Tuning a minibinder against a STAS domain protein

The starting design was an 88-residue minibinder that laid two helices across a mostly helical face of its target, a STAS domain-containing protein from bacterium ADurb.Bin236.

Target sequence: MRDLKVEAKQADNGIELQLVGELIFSDTKQFMTDIPIRVRDKGPCVILNLDKLKFIDSAGLGSILYVSEALRMQCQSLRIINANNIIKNLLSKIKGVGTFILED

Starting binder: MSEQEEIIERLLKRFLKLLLDDVDDEDFKAEFVEDEDDGRYTLIITDPDGKEHEVTVSKDKYEDYNLGEFAQAMAKLLDIFFEYLEEQ

A model of the two together, with the target as the first chain:
Amino acid sequence: MRDLKVEAKQADNGIELQLVGELIFSDTKQFMTDIPIRVRDKGPCVILNLDKLKFIDSAGLGSILYVSEALRMQCQSLRIINANNIIKNLLSKIKGVGTFILED
Amino acid sequence: MSEQEEIIERLLKRFLKLLLDDVDDEDFKAEFVEDEDDGRYTLIITDPDGKEHEVTVSKDKYEDYNLGEFAQAMAKLLDIFFEYLEEQ
């Protein structure tokens, strides 16, 4: 069952996507497919705002890694902001695999 | 090489490197196998207990990589990685 909503807003030098709910296995195929398309041609800086993301599982983490590399190939950077402490800790441990910037 | 293929290959190889860098190499083994005929990536990981974990990502009927299989592979790899880190 899909629990994730992705809300977009224009940012100064790109686009900000706010993830609302949970990013889990059932969401990941659509997330990996849709996000690169949705942000393509929206500027060089993509921000993933996790302020309202309550939970992420291992598949969700993998989908973020995929998206980060997909964006790099589109000449876009990915910056992740507002992750809660649990999610931030998980992302920090896998940061070397992806091409995202994790903000404190 | 397709865009998906490049992404999947890079991420699987980087993950394998991360896993091997953070575990004791004497007790942990990993093998990355690319089947050029099938366009299939297989990772075989043997943990310190000798248990083998195999993950596979292959192309679907339309010659695109199966992102569902990729998500499953990454989930399994990350679970192994985090389980090992929890020891430490």

On the binder's first helix, I7 and L11 rested against target Y66, while R10 and R14 formed salt bridges with target E69. The second helix ran from L67, beside target M32, to F82, among target L61, L90, K93 and I94. All structures and binding outcomes here were computed, not measured. Each trial applied swaps to the best design so far, the incumbent.

1. The swaps Q4V and F70Y changed a glutamine that grazed target Y66 and a phenylalanine lying against target M32 and Y66. The binder was predicted to hold on more tightly, and it became the incumbent. Y70 kept the ring's contacts and hydrogen-bonded to the backbone of target G62, while binder D64 gained a salt bridge with target K29. The added hydroxyl plausibly helped, though neither swap was tested alone.

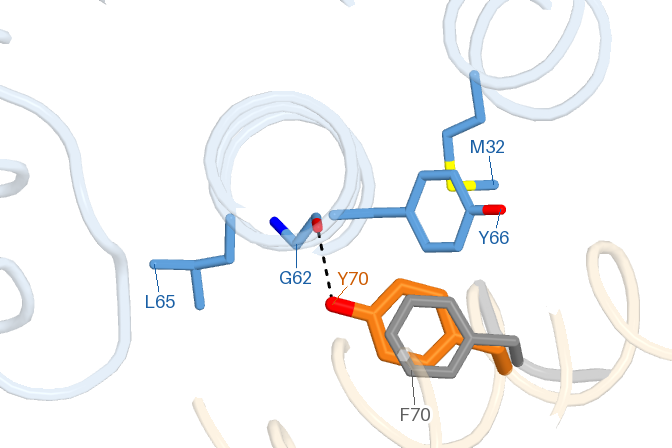
F70Y beside target M32, G62, L65 and Y66, with the old side chain gray, the new one orange and target residues blue. Here and below, any dashes link polar atoms that lie close in one sampled model; some don't hold up in repeat predictions, and the text doesn't count them.

2. V4L and I8M altered residues that only brushed target Y66. As modeled, the pair greatly impaired binding and was dropped. L4 leaned on that tyrosine, M8 had no steady partner, and binder F82 lost target I94. The new side chains may have nudged the binder's seating.

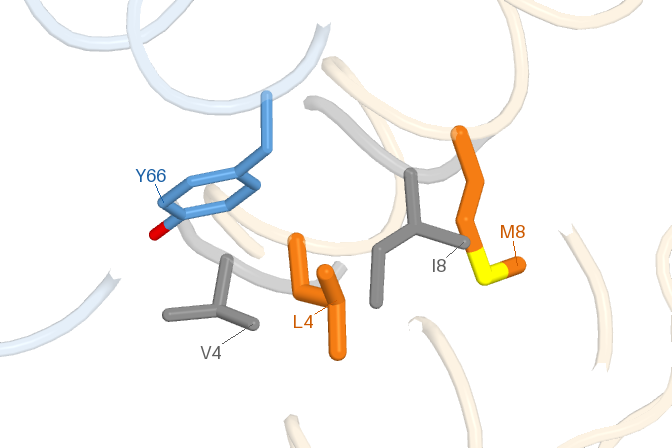
V4L and I8M beside target Y66.

3. A75G removed a methyl group that sat against target S58 and A59. Per the model, binding moved upward, and this design became the incumbent. G75 only skimmed those residues. Glycine usually costs helix stability, so the gain suggested that space here was tight.

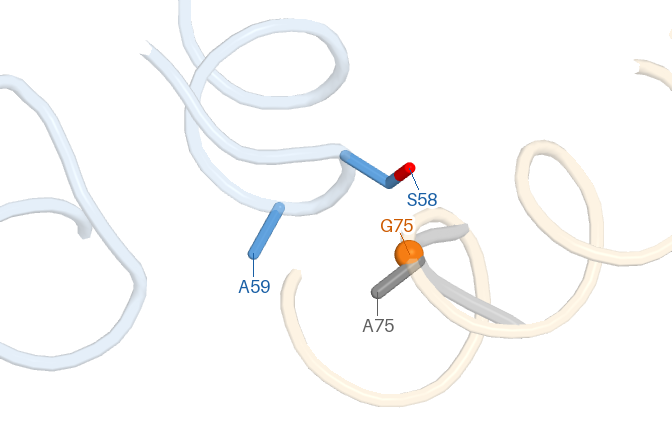
A75G beside target S58 and A59.

4. I7Y replaced an isoleucine nestled among target Y66, E69, A70 and M73, while Y70L removed the tyrosine bonded to target G62. On this prediction, binding was far weaker, and the incumbent stayed. The binder could not be placed reliably, so crowding at position 7 and the missing hydroxyl remained guesses at the cause.

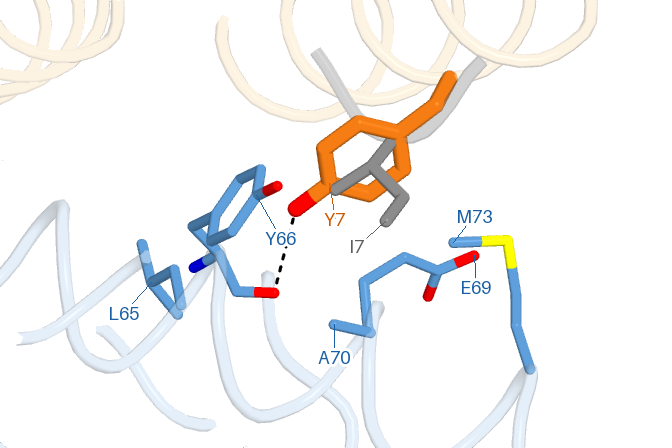
I7Y with target L65, Y66, E69, A70 and M73.

5. L67K put a charge where leucine met target M32 and Y66. This binder was computed to bind more weakly than the incumbent. K67 kept those contacts and added a hydrogen bond to target T33, which probably did not repay the cost of bringing a charge onto a hydrophobic patch.

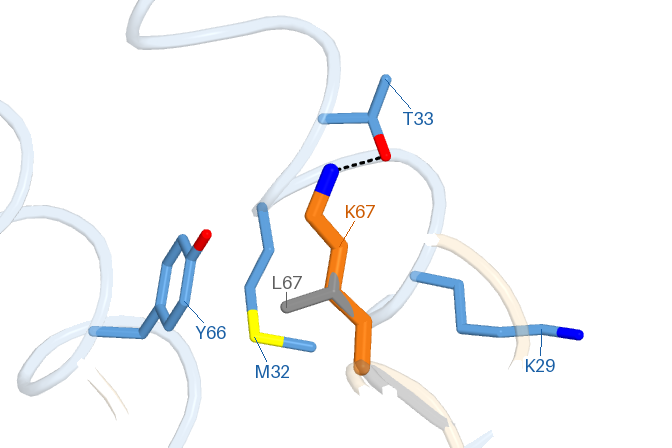
L67K with target K29, M32, T33 and Y66.

6. E6R reversed the charge of a residue that just reached target M73. Following the swap, the modeled complex was about equally stable, and E6 was retained. The arginine's contact was just as faint, suggesting a peripheral position.

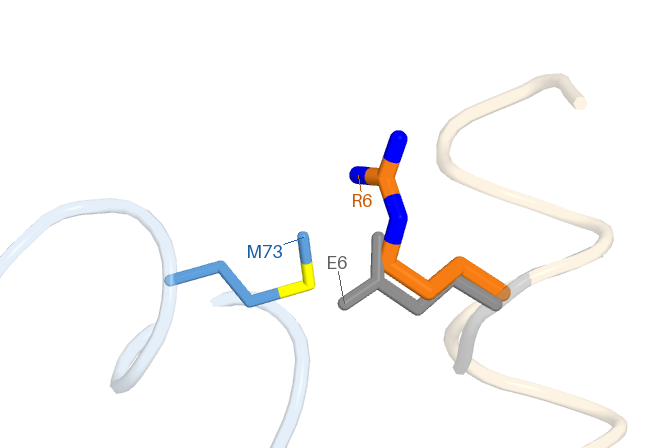
E6R beside target M73.

7. R10K exchanged an arginine that paired with target E69 and lay near the like-charged target R72. The binder was predicted to hold on more loosely than the incumbent. Lysine kept the same partners, salt bridge included, so the contacts did not explain the loss. Arginine's broader charged group may have suited the glutamate better.

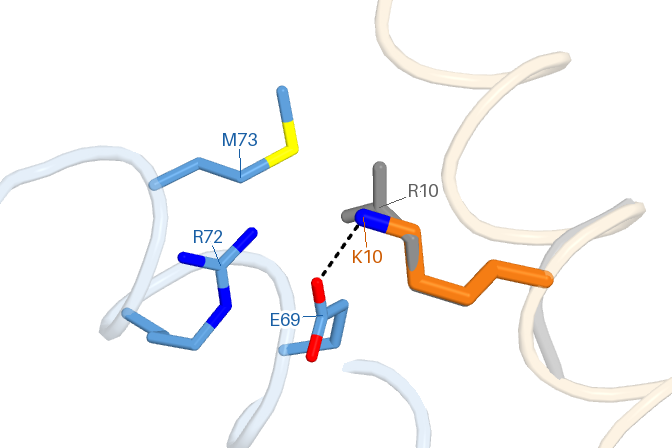
R10K with target E69, R72 and M73.

8. R14M removed an arginine that bonded to target E69 and the backbone of target V97, while A71F enlarged an alanine facing target F25. In the model, the pair appeared to impair binding severely and was discarded. No trustworthy arrangement emerged. Methionine could not supply arginine's polar bonds, and the new ring may have lacked room, but the effects could not be separated.

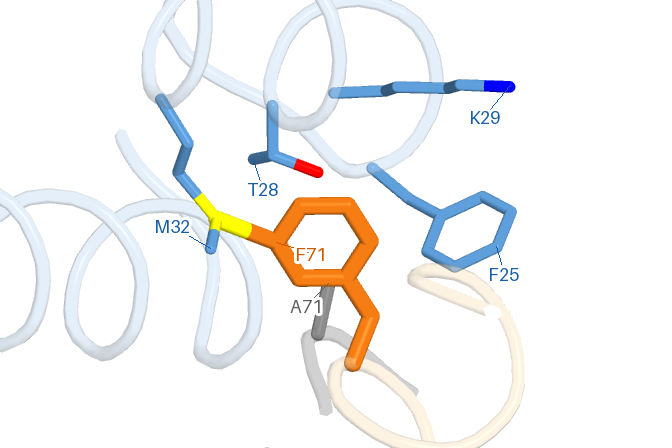
A71F with target F25, T28, K29 and M32.

9. I7M changed the isoleucine among target Y66, E69, A70 and M73, and D22E changed a residue with no lasting target contact. Computed binding moved downward, leaving the incumbent in place. M7 kept the same neighbors and E22 stayed unengaged, but binder E3 lost target M73. Flexible methionine perhaps fitted less well than compact isoleucine, though it was not tested alone.

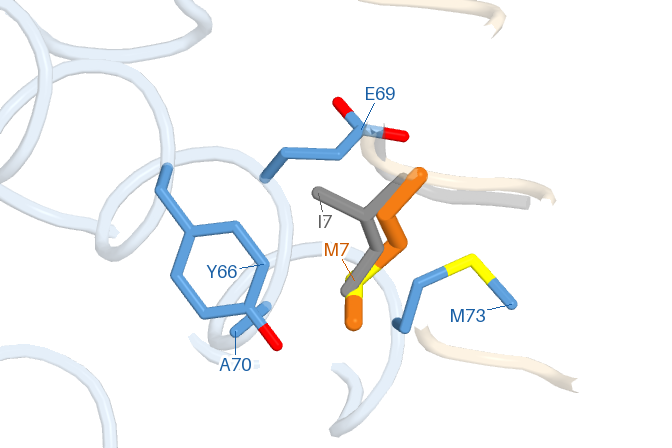
I7M with target Y66, E69, A70 and M73.

10. D79T altered a hydrogen-bond partner of target S58, and F82V shrank the residue among target L61, L90, K93 and I94. On this prediction, the swaps made binding much weaker, and neither was kept. T79 preserved the hydrogen bond, whereas V82 reached only target L90. An underfilled hydrophobic patch seemed the likelier cause.

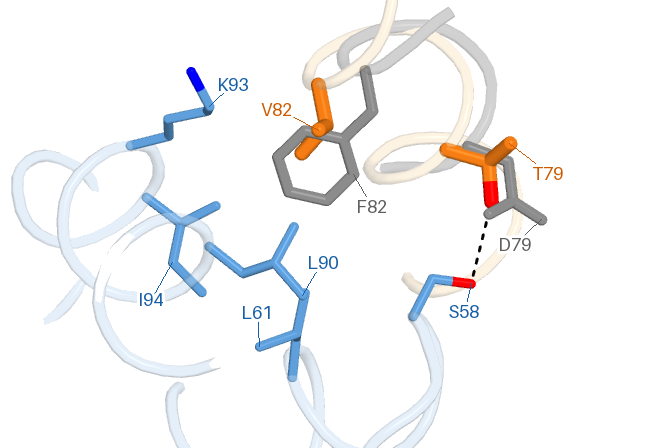
F82V and D79T with target S58, L61, L90, K93 and I94.

11. E6F changed a residue skimming target M73, and F81Y one lightly touching target K93 and I94. This binder was expected to bind more weakly than the incumbent. F6 settled onto target M73, but Y81 no longer reached target I94, and binder R10 and Q72 lost some packing. Those scattered losses may have outweighed the gain.

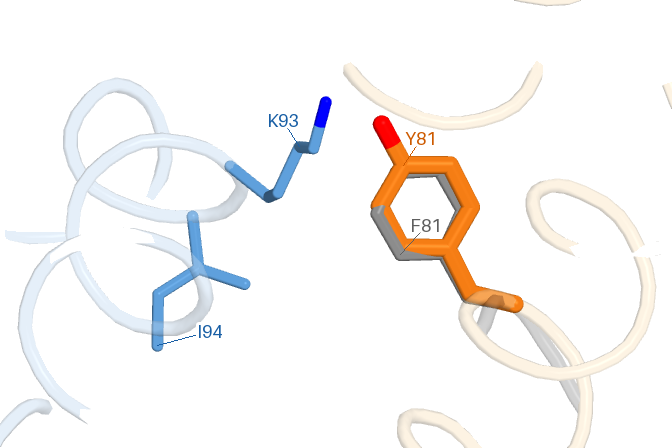
F81Y beside target K93 and I94.

12. I7K and L18D put charges in place of the isoleucine by target Y66 and M73 and a leucine on target V97. Following the swaps, the predicted complex was far less stable, and the incumbent stood. The model found no dependable placement. Either charge could have been costly to bury against a hydrophobic surface.

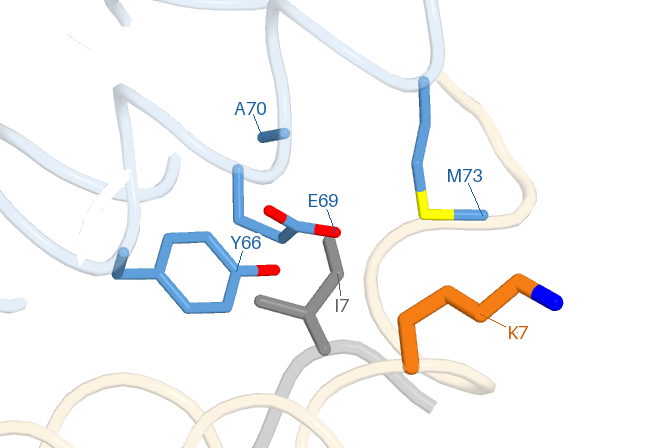
I7K, laid onto the earlier design's pose, with target Y66, E69, A70 and M73.

13. Q72A trimmed a glutamine resting on target F25. The binder was predicted to hold on about as tightly as the incumbent, which was kept. Alanine still met the ring, so the amide apparently added little.

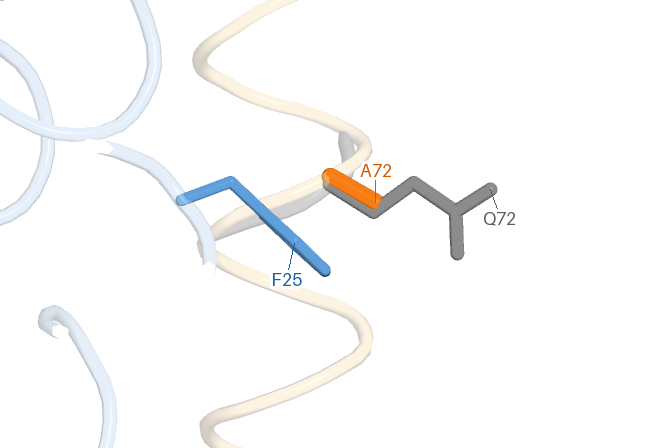
Q72A beside target F25.

14. D22Y changed a residue without a steady partner, and F82L replaced the ring among target L61, L90, K93 and I94. As modeled, the pair impaired binding and was dropped. Y22 remained unengaged, while L82 lost target L61 and I94. As with valine, a smaller side chain seemed unable to span the patch.

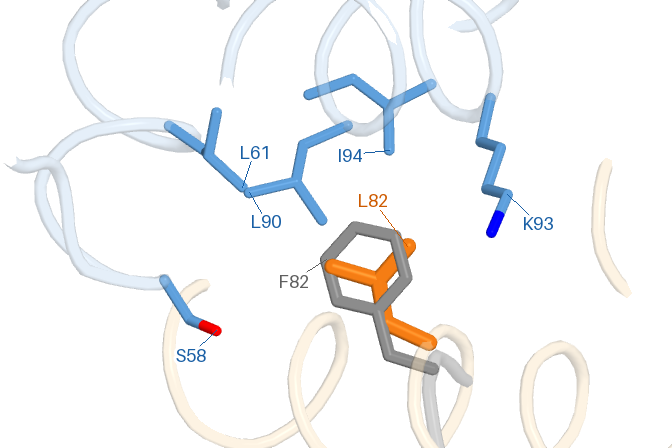
F82L with target S58, L61, L90, K93 and I94.

15. E3G removed a side chain lying on target M73, and D79F replaced the aspartate bonded to target S58. Per the model, binding moved neither clearly up nor down, so the incumbent stayed. Both interactions disappeared, although F79 still grazed the serine. A new hydrogen bond from the backbone of binder G75 to target S58 may have compensated.

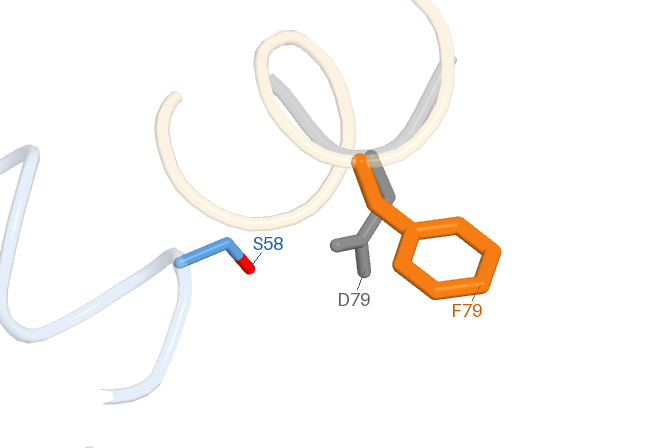
D79F beside target S58.

16. E3M changed the glutamate on target M73, and L67F the leucine on target M32 and Y66. On this prediction, binding was weaker, and neither swap was kept. M3 held its contact and F67 spread onto target K29 and T33, but binder M74 lost target G62. That loss had been tolerated in trial 15, so the contacts offered no clear explanation.

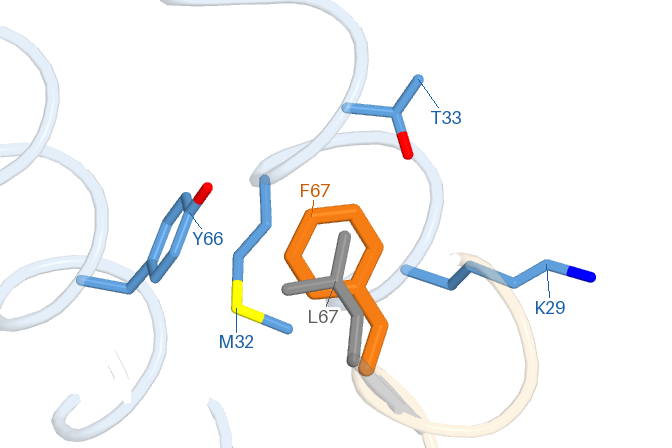
L67F with target K29, M32, T33 and Y66.

The best design overall came from trial 3. It carried Q4V, F70Y and A75G and was predicted to bind better than the start, with a confidently modeled interface.

Final binder: MSEVEEIIERLLKRFLKLLLDDVDDEDFKAEFVEDEDDGRYTLIITDPDGKEHEVTVSKDKYEDYNLGEYAQAMGKLLDIFFEYLEEQ

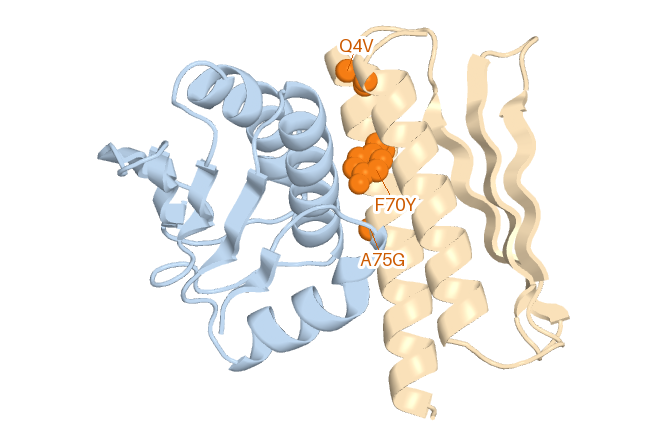
The whole final complex, with the target pale blue, the binder pale orange and the side chains changed from the start as orange spheres.

The predictions favored a closely fitted hydrophobic interface supported by polar bonds. On the binder's first helix, that meant aliphatic I7, L11 and L18, with arginines at 10 and 14 facing target E69. On the second, it meant leucine at 67, tyrosine at 70 reaching the backbone of target G62, glycine at 75, and phenylalanine at 82 spanning target L61 to I94. Single swaps supported the choices at 10, 67 and 75, while the rest were inferred from paired swaps or contacts alone.

Binder positions 3, 6, 72 and 79 each tolerated some change. The predictions argued against charges at 7, 18 or 67, lysine at 10, smaller residues at 82, and possibly extra bulk at 7, 67 or 71.